Biochemist: The target is a bacterial molybdopterin synthase sulfur carrier subunit: MVEAKVQFFGPVRGIVRKKEQIVVLDDGATLRGLLEELGRSNGPEFQCYIVVEGATLNPALLVALNGQSVDRIQNLDTPLPHGSVVDVMLAVPIKGG

The starting nanobody, numbered sequentially along its chain, is: QVQLVESGGGLVQPRGSLRLSCAASGFTLSDAYVSWYRQAPGKEREMVSTIFRHGNPTNYSDSVKGRFTISRDNAKNTVYLHMNSLKPEDTAVYYCNADTPDYEPWGQGTQVTVSS

A model of the two together, with the target as the first chain:
């Protein structure tokens, strides 16, 4: 089993209503698999940003794996090391404020 | 007390340059995603640029790519937005926001006005 700690930053916290989430996946799980699980577990508003058809993510979704930004096309199928920290942020307009 | 203070805004001519500063107190910016946003009158606040918490990966909106540079000075606990080739459409209040696991502070904003 692979355990990953997902940390949410910025406006996405208002959508998922949490600052972090621990996700446990099968051995050999990839960042793509993690993002699909996050989409499944965090409701339809968030799931709209997790469109992982082919190698493409929604451009508004910013993802880092262990502090390194993730290329929307090339890095999704890399296996996740156990204990990975995955940062998720949305670059969307902010109402109010 | 956790606080961000923006500074460096002002009136500038088109094609001019400004450097905005976002200084943190009460917490350490080195572990934060730091973003600059801007809001023009009657518009939604939009993301301008973000610097990632673990290095130098940066993100820019299409409207500012090639003209603006975000940077971090951890010794001063400060993030900068270097704005070059300024245009009247860059006129806005610029806000800095830090996102850490524990804190999500915003500054009060600094006005940038680009006159013709």
């Amino acid at each position: 089993m692979v355990e990953a700690k997902v940390q949410f930053f910025g406006p996405v916290r208002g959508i998922v209503r949490k600052k972090e989430q621990i996700v446990v996946l099968d051995d050999g799980a990839t960042l793509r698999g993690l993002l699909e699980e996050l989409g499944r577990s965090n409701g339809p508003e968030f799931q709209c940003y997790i469109v992982v058809e082919g190698a493409t993510l929604n451009p508004a979704l910013l993802v880092a794996l262990n502090g390194q930004s993730v290329d929307r096309i090339q890095n999704l199928d890399t296996p996740l090391p156990h204990g990975s920290v995955v940062d998720v942020m949305l670059a969307v307009p902010i109402k109010g404020g | 007390q956790v606080q961000l203070v923006e500074s460096g805004g002002g009136l500038v001519q088109p094609r001019g340059s400004l450097r905005l500063s976002c200084a943190a107190s009460g917490f350490t910016l080195s572990d934060a995603y730091v973003s600059w946003y801007r809001q023009a009158p009657g518009k939604e606040r939009e993301m301008v640029s973000t610097i990632f918490r673990h290095g130098n990966p940066t993100n820019y909106s299409d409207s500012v790519k090639g003209r603006f540079t975000i940077s971090r000075d951890n010794a001063k606990n400060t993030v900068y937005l270097h704005m070059n080739s300024l245009k009247p459409e860059d006129t806005a209040v610029y806000y800095c926001n830090a996102d850490t696991p524990d804190y999500e502070p915003w500054g009060q904003g600094t006005q940038v006005t680009v006159s013709s």

Which site are we discussing?

Structural biologist: The target's strands around Phe9, Leu62 and Met89, the helical stretch at Arg13, neighbouring loops and the C-terminal tail. The starting nanobody has no reliable placement. All structures and binding outcomes here are computed, not measured.

Biochemist: Does proline 101 to alanine, in CDR3, raise, lower or preserve binding?

Structural biologist: It preserves predicted binding. Removing the rigid ring leaves the nanobody unplaced, and the start remains the parent sequence, our best so far.

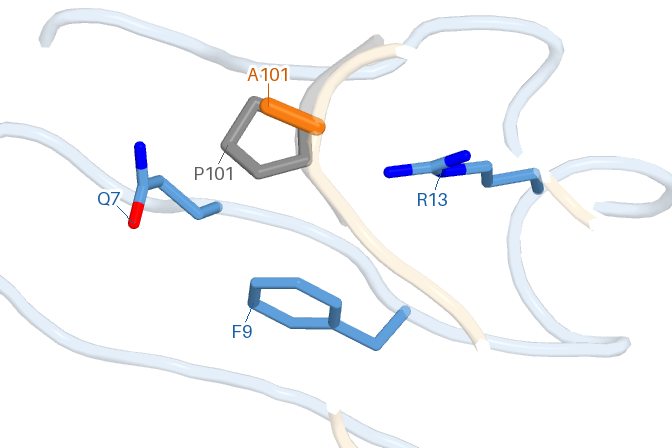
Proline 101 to alanine near Gln7, Phe9 and Arg13, with the old side chain gray, the new orange and target residues blue. Dashes in these pictures mark polar contacts in a single prediction; the description keeps to bonds found in a majority of the models.

Biochemist: Any penalty from tyrosine 103 to arginine, also in CDR3?

Structural biologist: None predicted, and no bonus. The arginine finds no lasting partner on the target, and we keep the parent.

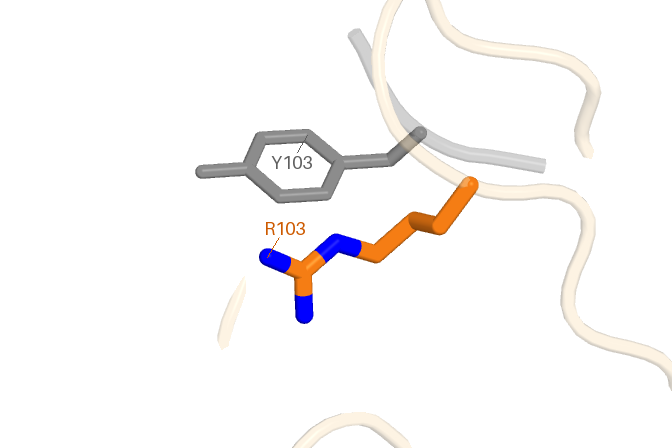
Tyrosine 103 to arginine, with no target residue close enough to draw.

Biochemist: How do tyrosine 33 to arginine in CDR1 and phenylalanine 52 to leucine in CDR2 affect recognition?

Structural biologist: Modelled recognition suffers, so both are dropped. Two aromatic rings go, but with neither design reliably placed, contacts cannot explain the decline.

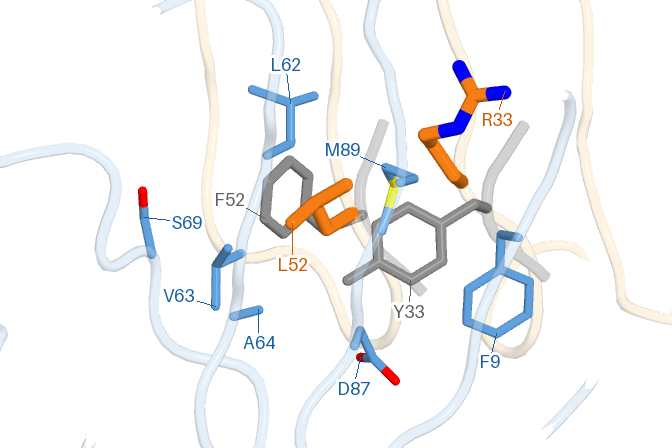
Tyrosine 33 to arginine and phenylalanine 52 to leucine, near Phe9, Leu62, Ala64, Asp87 and Met89.

Biochemist: Which way does threonine 100 to serine, in CDR3, move binding?

Structural biologist: Neither way, in the prediction. Trimming a methyl group leaves the placement unresolved and the parent in place.

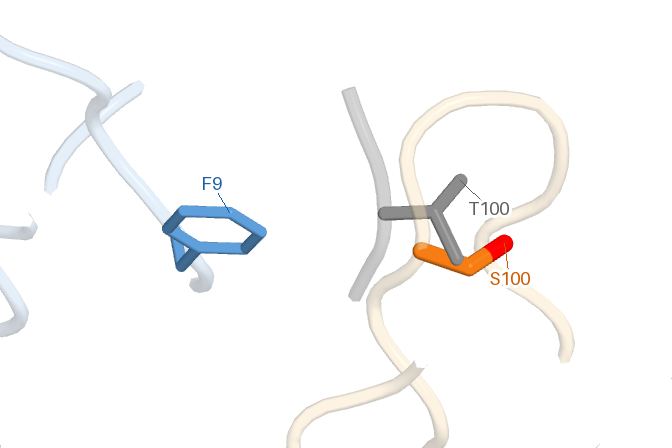
Threonine 100 to serine, near Phe9.

Biochemist: Is there a cost to proline 57 to leucine, in CDR2?

Structural biologist: No computed cost or gain. The leucine rests against target Ser69, but that is apparently too little to matter, and proline stays.

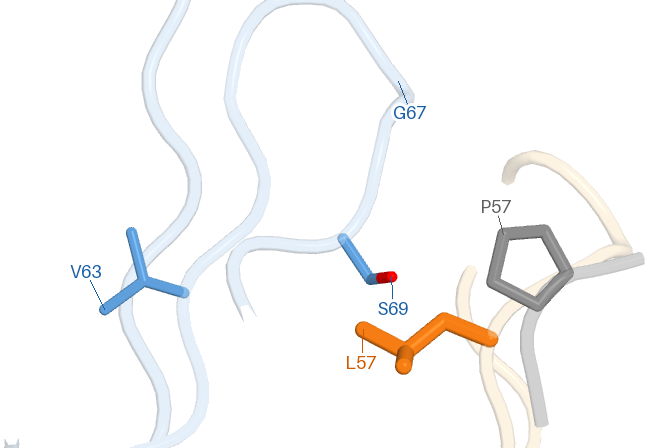
Proline 57 to leucine, near Val63, Gly67 and Ser69.

Biochemist: What happens to recognition with asparagine 59 to glycine in CDR2 and proline 101 to arginine?

Structural biologist: It looks essentially the same in the model. No dependable binding arrangement emerges, so neither replacement is kept.

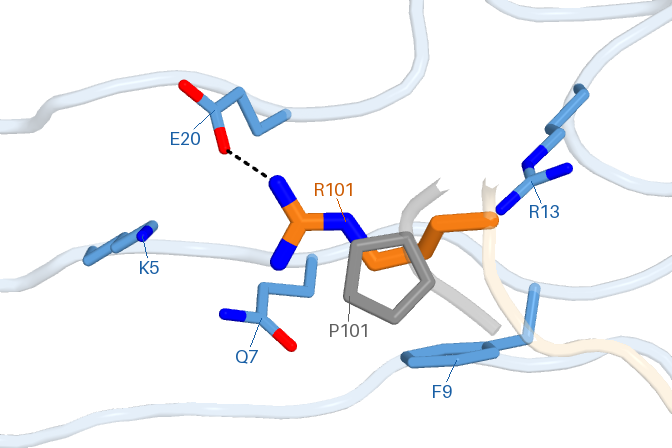
Proline 101 to arginine, near Gln7, Phe9, Arg13 and Glu20.

Biochemist: Do proline 101 to asparagine and glutamate 104 to tryptophan, both in CDR3, strengthen or weaken binding?

Structural biologist: They greatly strengthen predicted binding, and this becomes the parent sequence. The nanobody now has a defined position. Its Asn101 hydrogen-bonds to target Gln7 and the backbone of Phe8 and Lys19, and lies against Gln7 and Phe9. Its Trp104 rests on target Arg13.

An amide suits exposed backbone groups, and an indole offers arginine a broad aromatic face. This round cannot divide the credit, though.

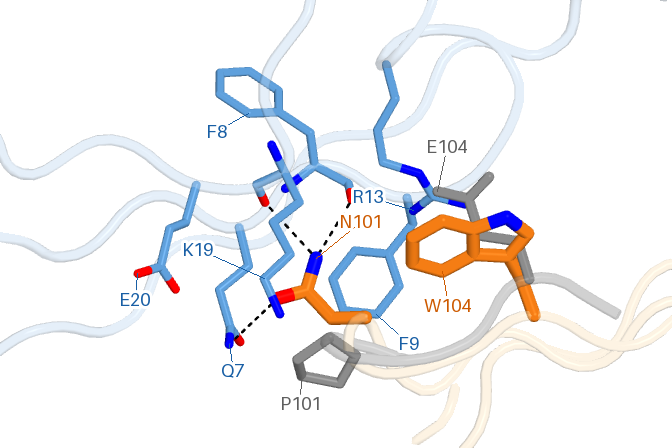
Proline 101 to asparagine and glutamate 104 to tryptophan, with Gln7, Phe8, Phe9, Arg13 and Lys19.

Biochemist: Any penalty from aspartate 99 to leucine, in CDR3?

Structural biologist: Yes, a large predicted one, so aspartate stays. It forms a salt bridge with target Arg13, hydrogen-bonds to the Gly10 backbone and touches Phe9. Leucine can make neither polar interaction and meets target Met89 instead.

The nanobody shifts, gaining some contacts, but its framework residues Tyr37, Glu44 and Arg45 lose their hold on target Pro93 and Ile94. The carboxylate probably helps position the whole binder.

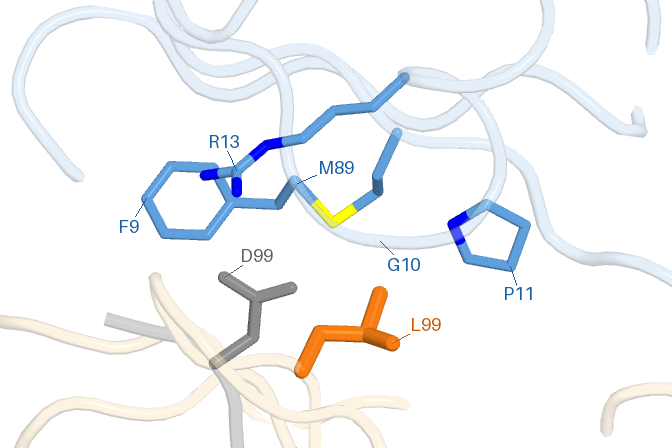
Aspartate 99 to leucine, with Phe9, Gly10, Arg13 and Met89.

Biochemist: How does tryptophan 104 to glutamine affect recognition?

Structural biologist: Predicted recognition suffers badly, and we retain tryptophan. Glutamine only grazes target Arg13. The binder's Asn101 also loses target Gln7 and the Phe8 backbone, making new hydrogen bonds to Arg13 and Lys19. This isolates the tryptophan's importance, and suggests its ring also steadies the neighbouring loop.

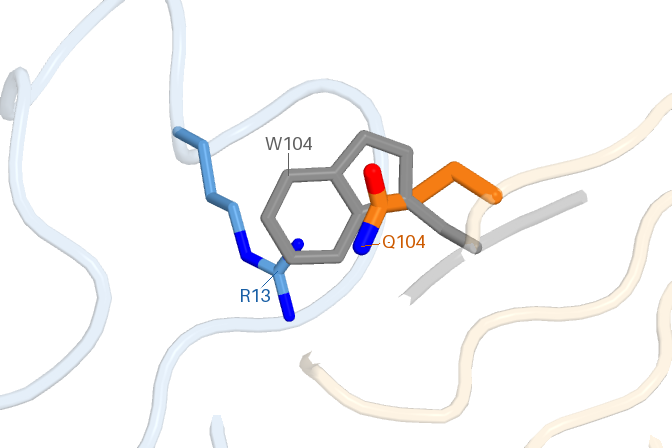
Tryptophan 104 to glutamine, beside Arg13.

Biochemist: Do phenylalanine 52 to tryptophan and asparagine 101 to glutamine raise, lower or preserve binding?

Structural biologist: They lower it sharply in the model, and both are discarded. The larger ring keeps target Leu62 and Ala64 but trades Ser69 for Val63. The longer amide keeps the backbone bonds and Phe9 but loses target Gln7. Either could be too large for its place.

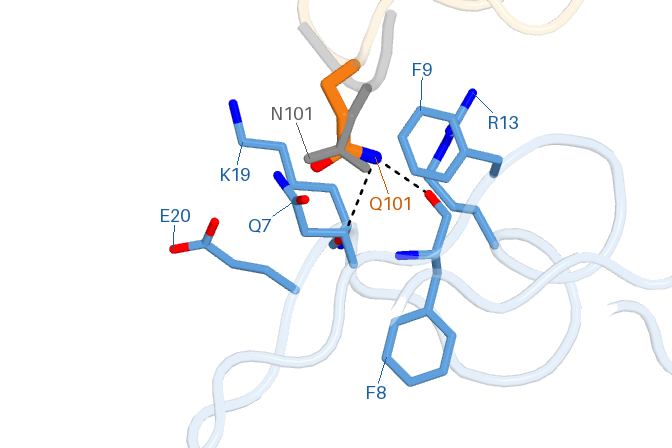
Asparagine 101 to glutamine, with Gln7, Phe8, Phe9 and Lys19.

Biochemist: Is there a price for tyrosine 33 to isoleucine with aspartate 99 to glutamate?

Structural biologist: A steep predicted one, so the parent stands. The binder's Tyr33 lies against target Phe9, Asp87 and Met89 and hydrogen-bonds to Asp87. Isoleucine lacks both ring and hydroxyl, while glutamate keeps the charge at 99 but lengthens its reach. Reliable placement is lost, and either change may be responsible.

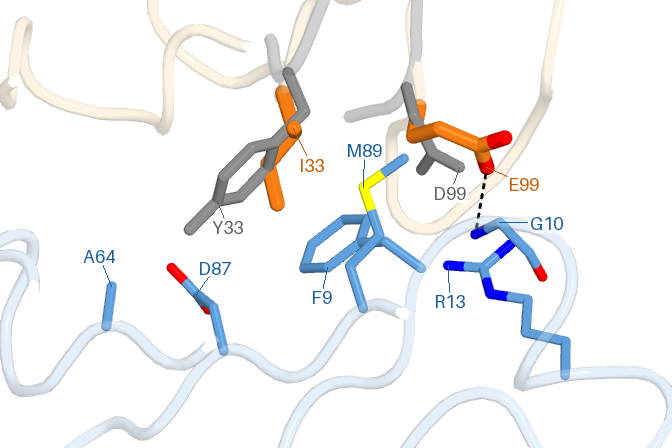
Tyrosine 33 to isoleucine and aspartate 99 to glutamate, with Phe9, Gly10, Arg13, Asp87 and Met89.

Biochemist: Help me understand the effect of glycine 55 to serine, in CDR2, on recognition.

Structural biologist: Modelled recognition improves, giving a new parent sequence. Glycine has no stable contact and serine merely brushes target Gly67, so contacts explain little. Serine may restrict the loop's flexibility.

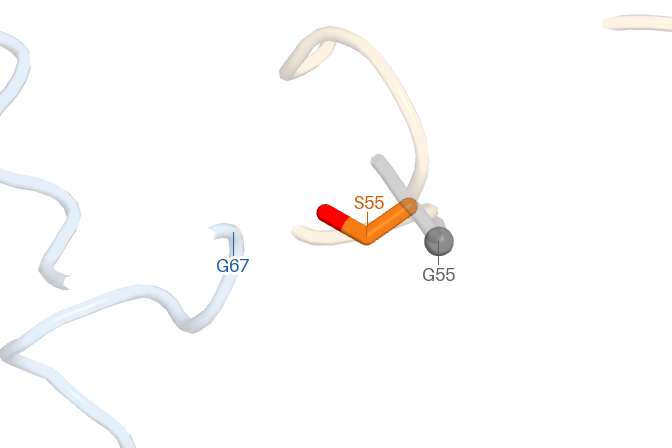
Glycine 55 to serine, near Gly67.

Biochemist: Where do arginine 53 to serine and asparagine 59 to leucine, both in CDR2, take binding?

Structural biologist: Far down in the prediction, and neither is adopted. The binder's Arg53 forms a salt bridge with target Asp87, hydrogen-bonds to Gln7 and lies on Phe9, while its Asn59 touches target Leu62. The variant has no dependable placement. I suspect the loss of arginine's charge and reach, but the pairing leaves that open.

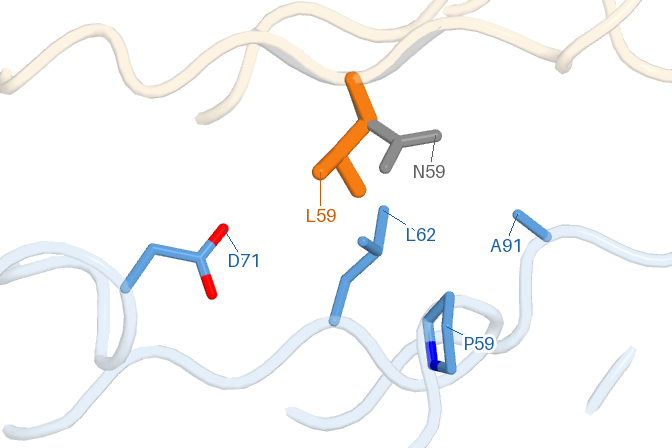
Asparagine 59 to leucine, with the variant laid onto the earlier design's pose near Pro59, Leu62 and Ala91.

Biochemist: Any penalty from asparagine 56 to aspartate, in CDR2?

Structural biologist: None computed, and no bonus either. Neither side chain steadily engages the target, so the added charge seems to have no partner. The parent is unchanged.

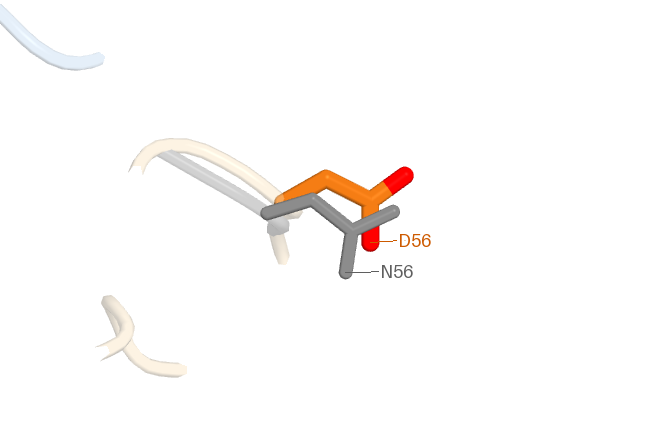
Asparagine 56 to aspartate, with no target residue within drawing range.

Biochemist: How is recognition with threonine 50 to asparagine in CDR2, alongside aspartate 99 to leucine?

Structural biologist: Predicted to be much poorer, so both are rejected. The binder's Thr50 sits against target Leu62 and Met89, and its Asp99 holds Arg13 and the Gly10 backbone. With both replaced, no clear placement survives. Leucine 99 is already damaging alone, so we cannot judge asparagine 50.

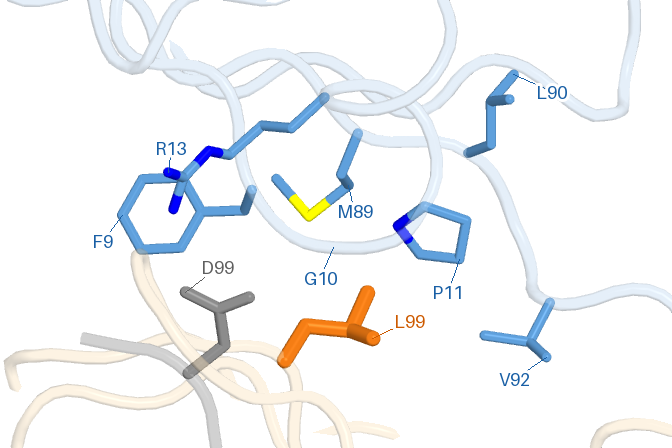
Aspartate 99 to leucine, near Phe9, Gly10, Arg13 and Met89.

Biochemist: Do proline 57 to isoleucine and aspartate 102 to serine, in CDR3 for the latter, change binding?

Structural biologist: They preserve predicted binding, and the parent stays. Isoleucine meets target Ser69 as proline does. Serine gives up the salt bridge to target Lys19, hardly reaching it, and the binder's Thr50 loses target Leu62. That bridge looks dispensable, unless isoleucine compensates.

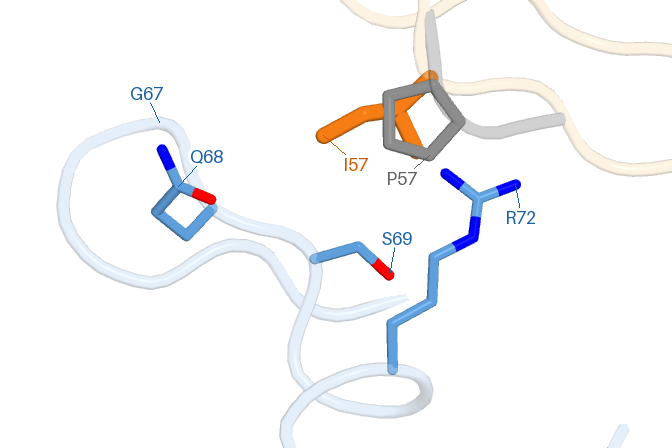
Proline 57 to isoleucine, near Gly67, Gln68, Ser69 and Arg72.

Biochemist: Does asparagine 59 to histidine carry a cost?

Structural biologist: No, the model gives it a bonus, and it enters the parent sequence. Asparagine touches only target Leu62, whereas histidine also reaches Ala91. Its flat ring plausibly covers more of this nonpolar patch.

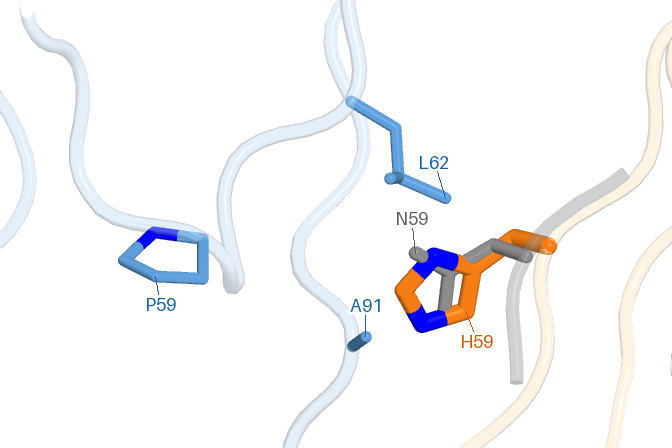
Asparagine 59 to histidine, with target Pro59, Leu62 and Ala91.

Biochemist: On this parent, how does asparagine 56 to aspartate affect recognition?

Structural biologist: Predicted recognition is essentially the same. Again neither residue makes a lasting target contact, and asparagine stays.

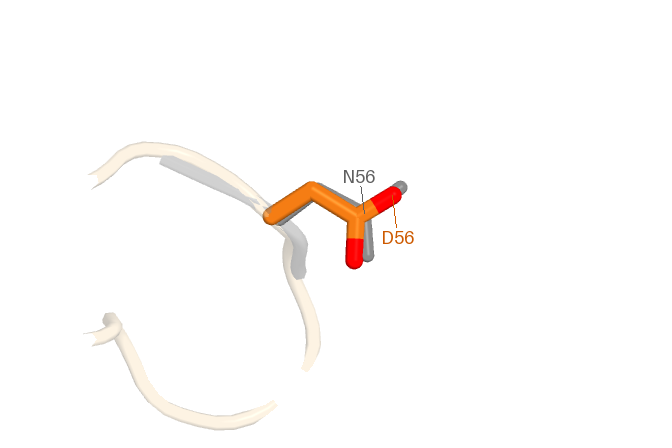
Asparagine 56 to aspartate, with no target residue near enough to show.

Biochemist: Which design is best overall?

Structural biologist: The one carrying Ser55, His59, Asn101 and Trp104, with a confidently modelled interface and far better predicted binding than the start: QVQLVESGGGLVQPRGSLRLSCAASGFTLSDAYVSWYRQAPGKEREMVSTIFRHSNPTHYSDSVKGRFTISRDNAKNTVYLHMNSLKPEDTAVYYCNADTNDYWPWGQGTQVTVSS

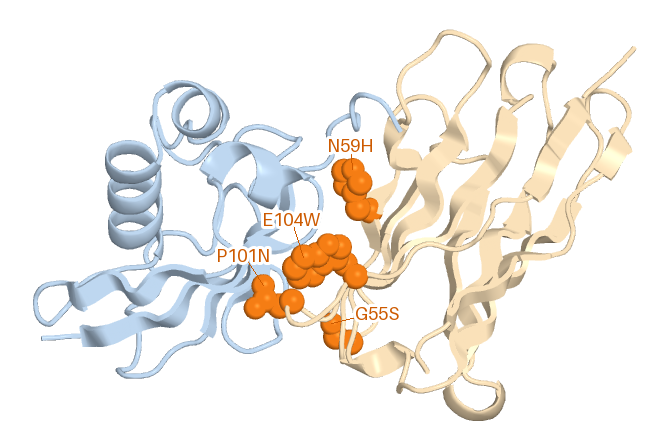
The final complex, with the target pale blue, the binder pale orange and side chains differing from the start as orange spheres.

Biochemist: So what does this target want from a binder?

Structural biologist: The predictions favor a short carboxylate at binder 99 and a broad aromatic ring at 104, both engaging target Arg13. These have the clearest support from single replacements. They also favor a short amide at 101 for target Gln7 and the nearby backbone, and Tyr33 and Arg53 against target Phe9 and Asp87, although that evidence comes from paired changes.

In CDR2, the models favor histidine at 59 over target Leu62 and Ala91, and serine at 55. The binder's Thr50 meets target Met89, and its Phe52 meets Ala64 and Ser69. Framework residues Tyr37, Glu44, Arg45, Met47 and Trp106 hold the target's tail at Ala91, Pro93 and Ile94, though none is varied here.

Binder positions 56, 57 and perhaps 102 appear tolerant. The predictions argue against leucine at 99 and glutamine at 104, and suggest caution about enlarging 52 and 101 together or removing the polar groups that face target Asp87.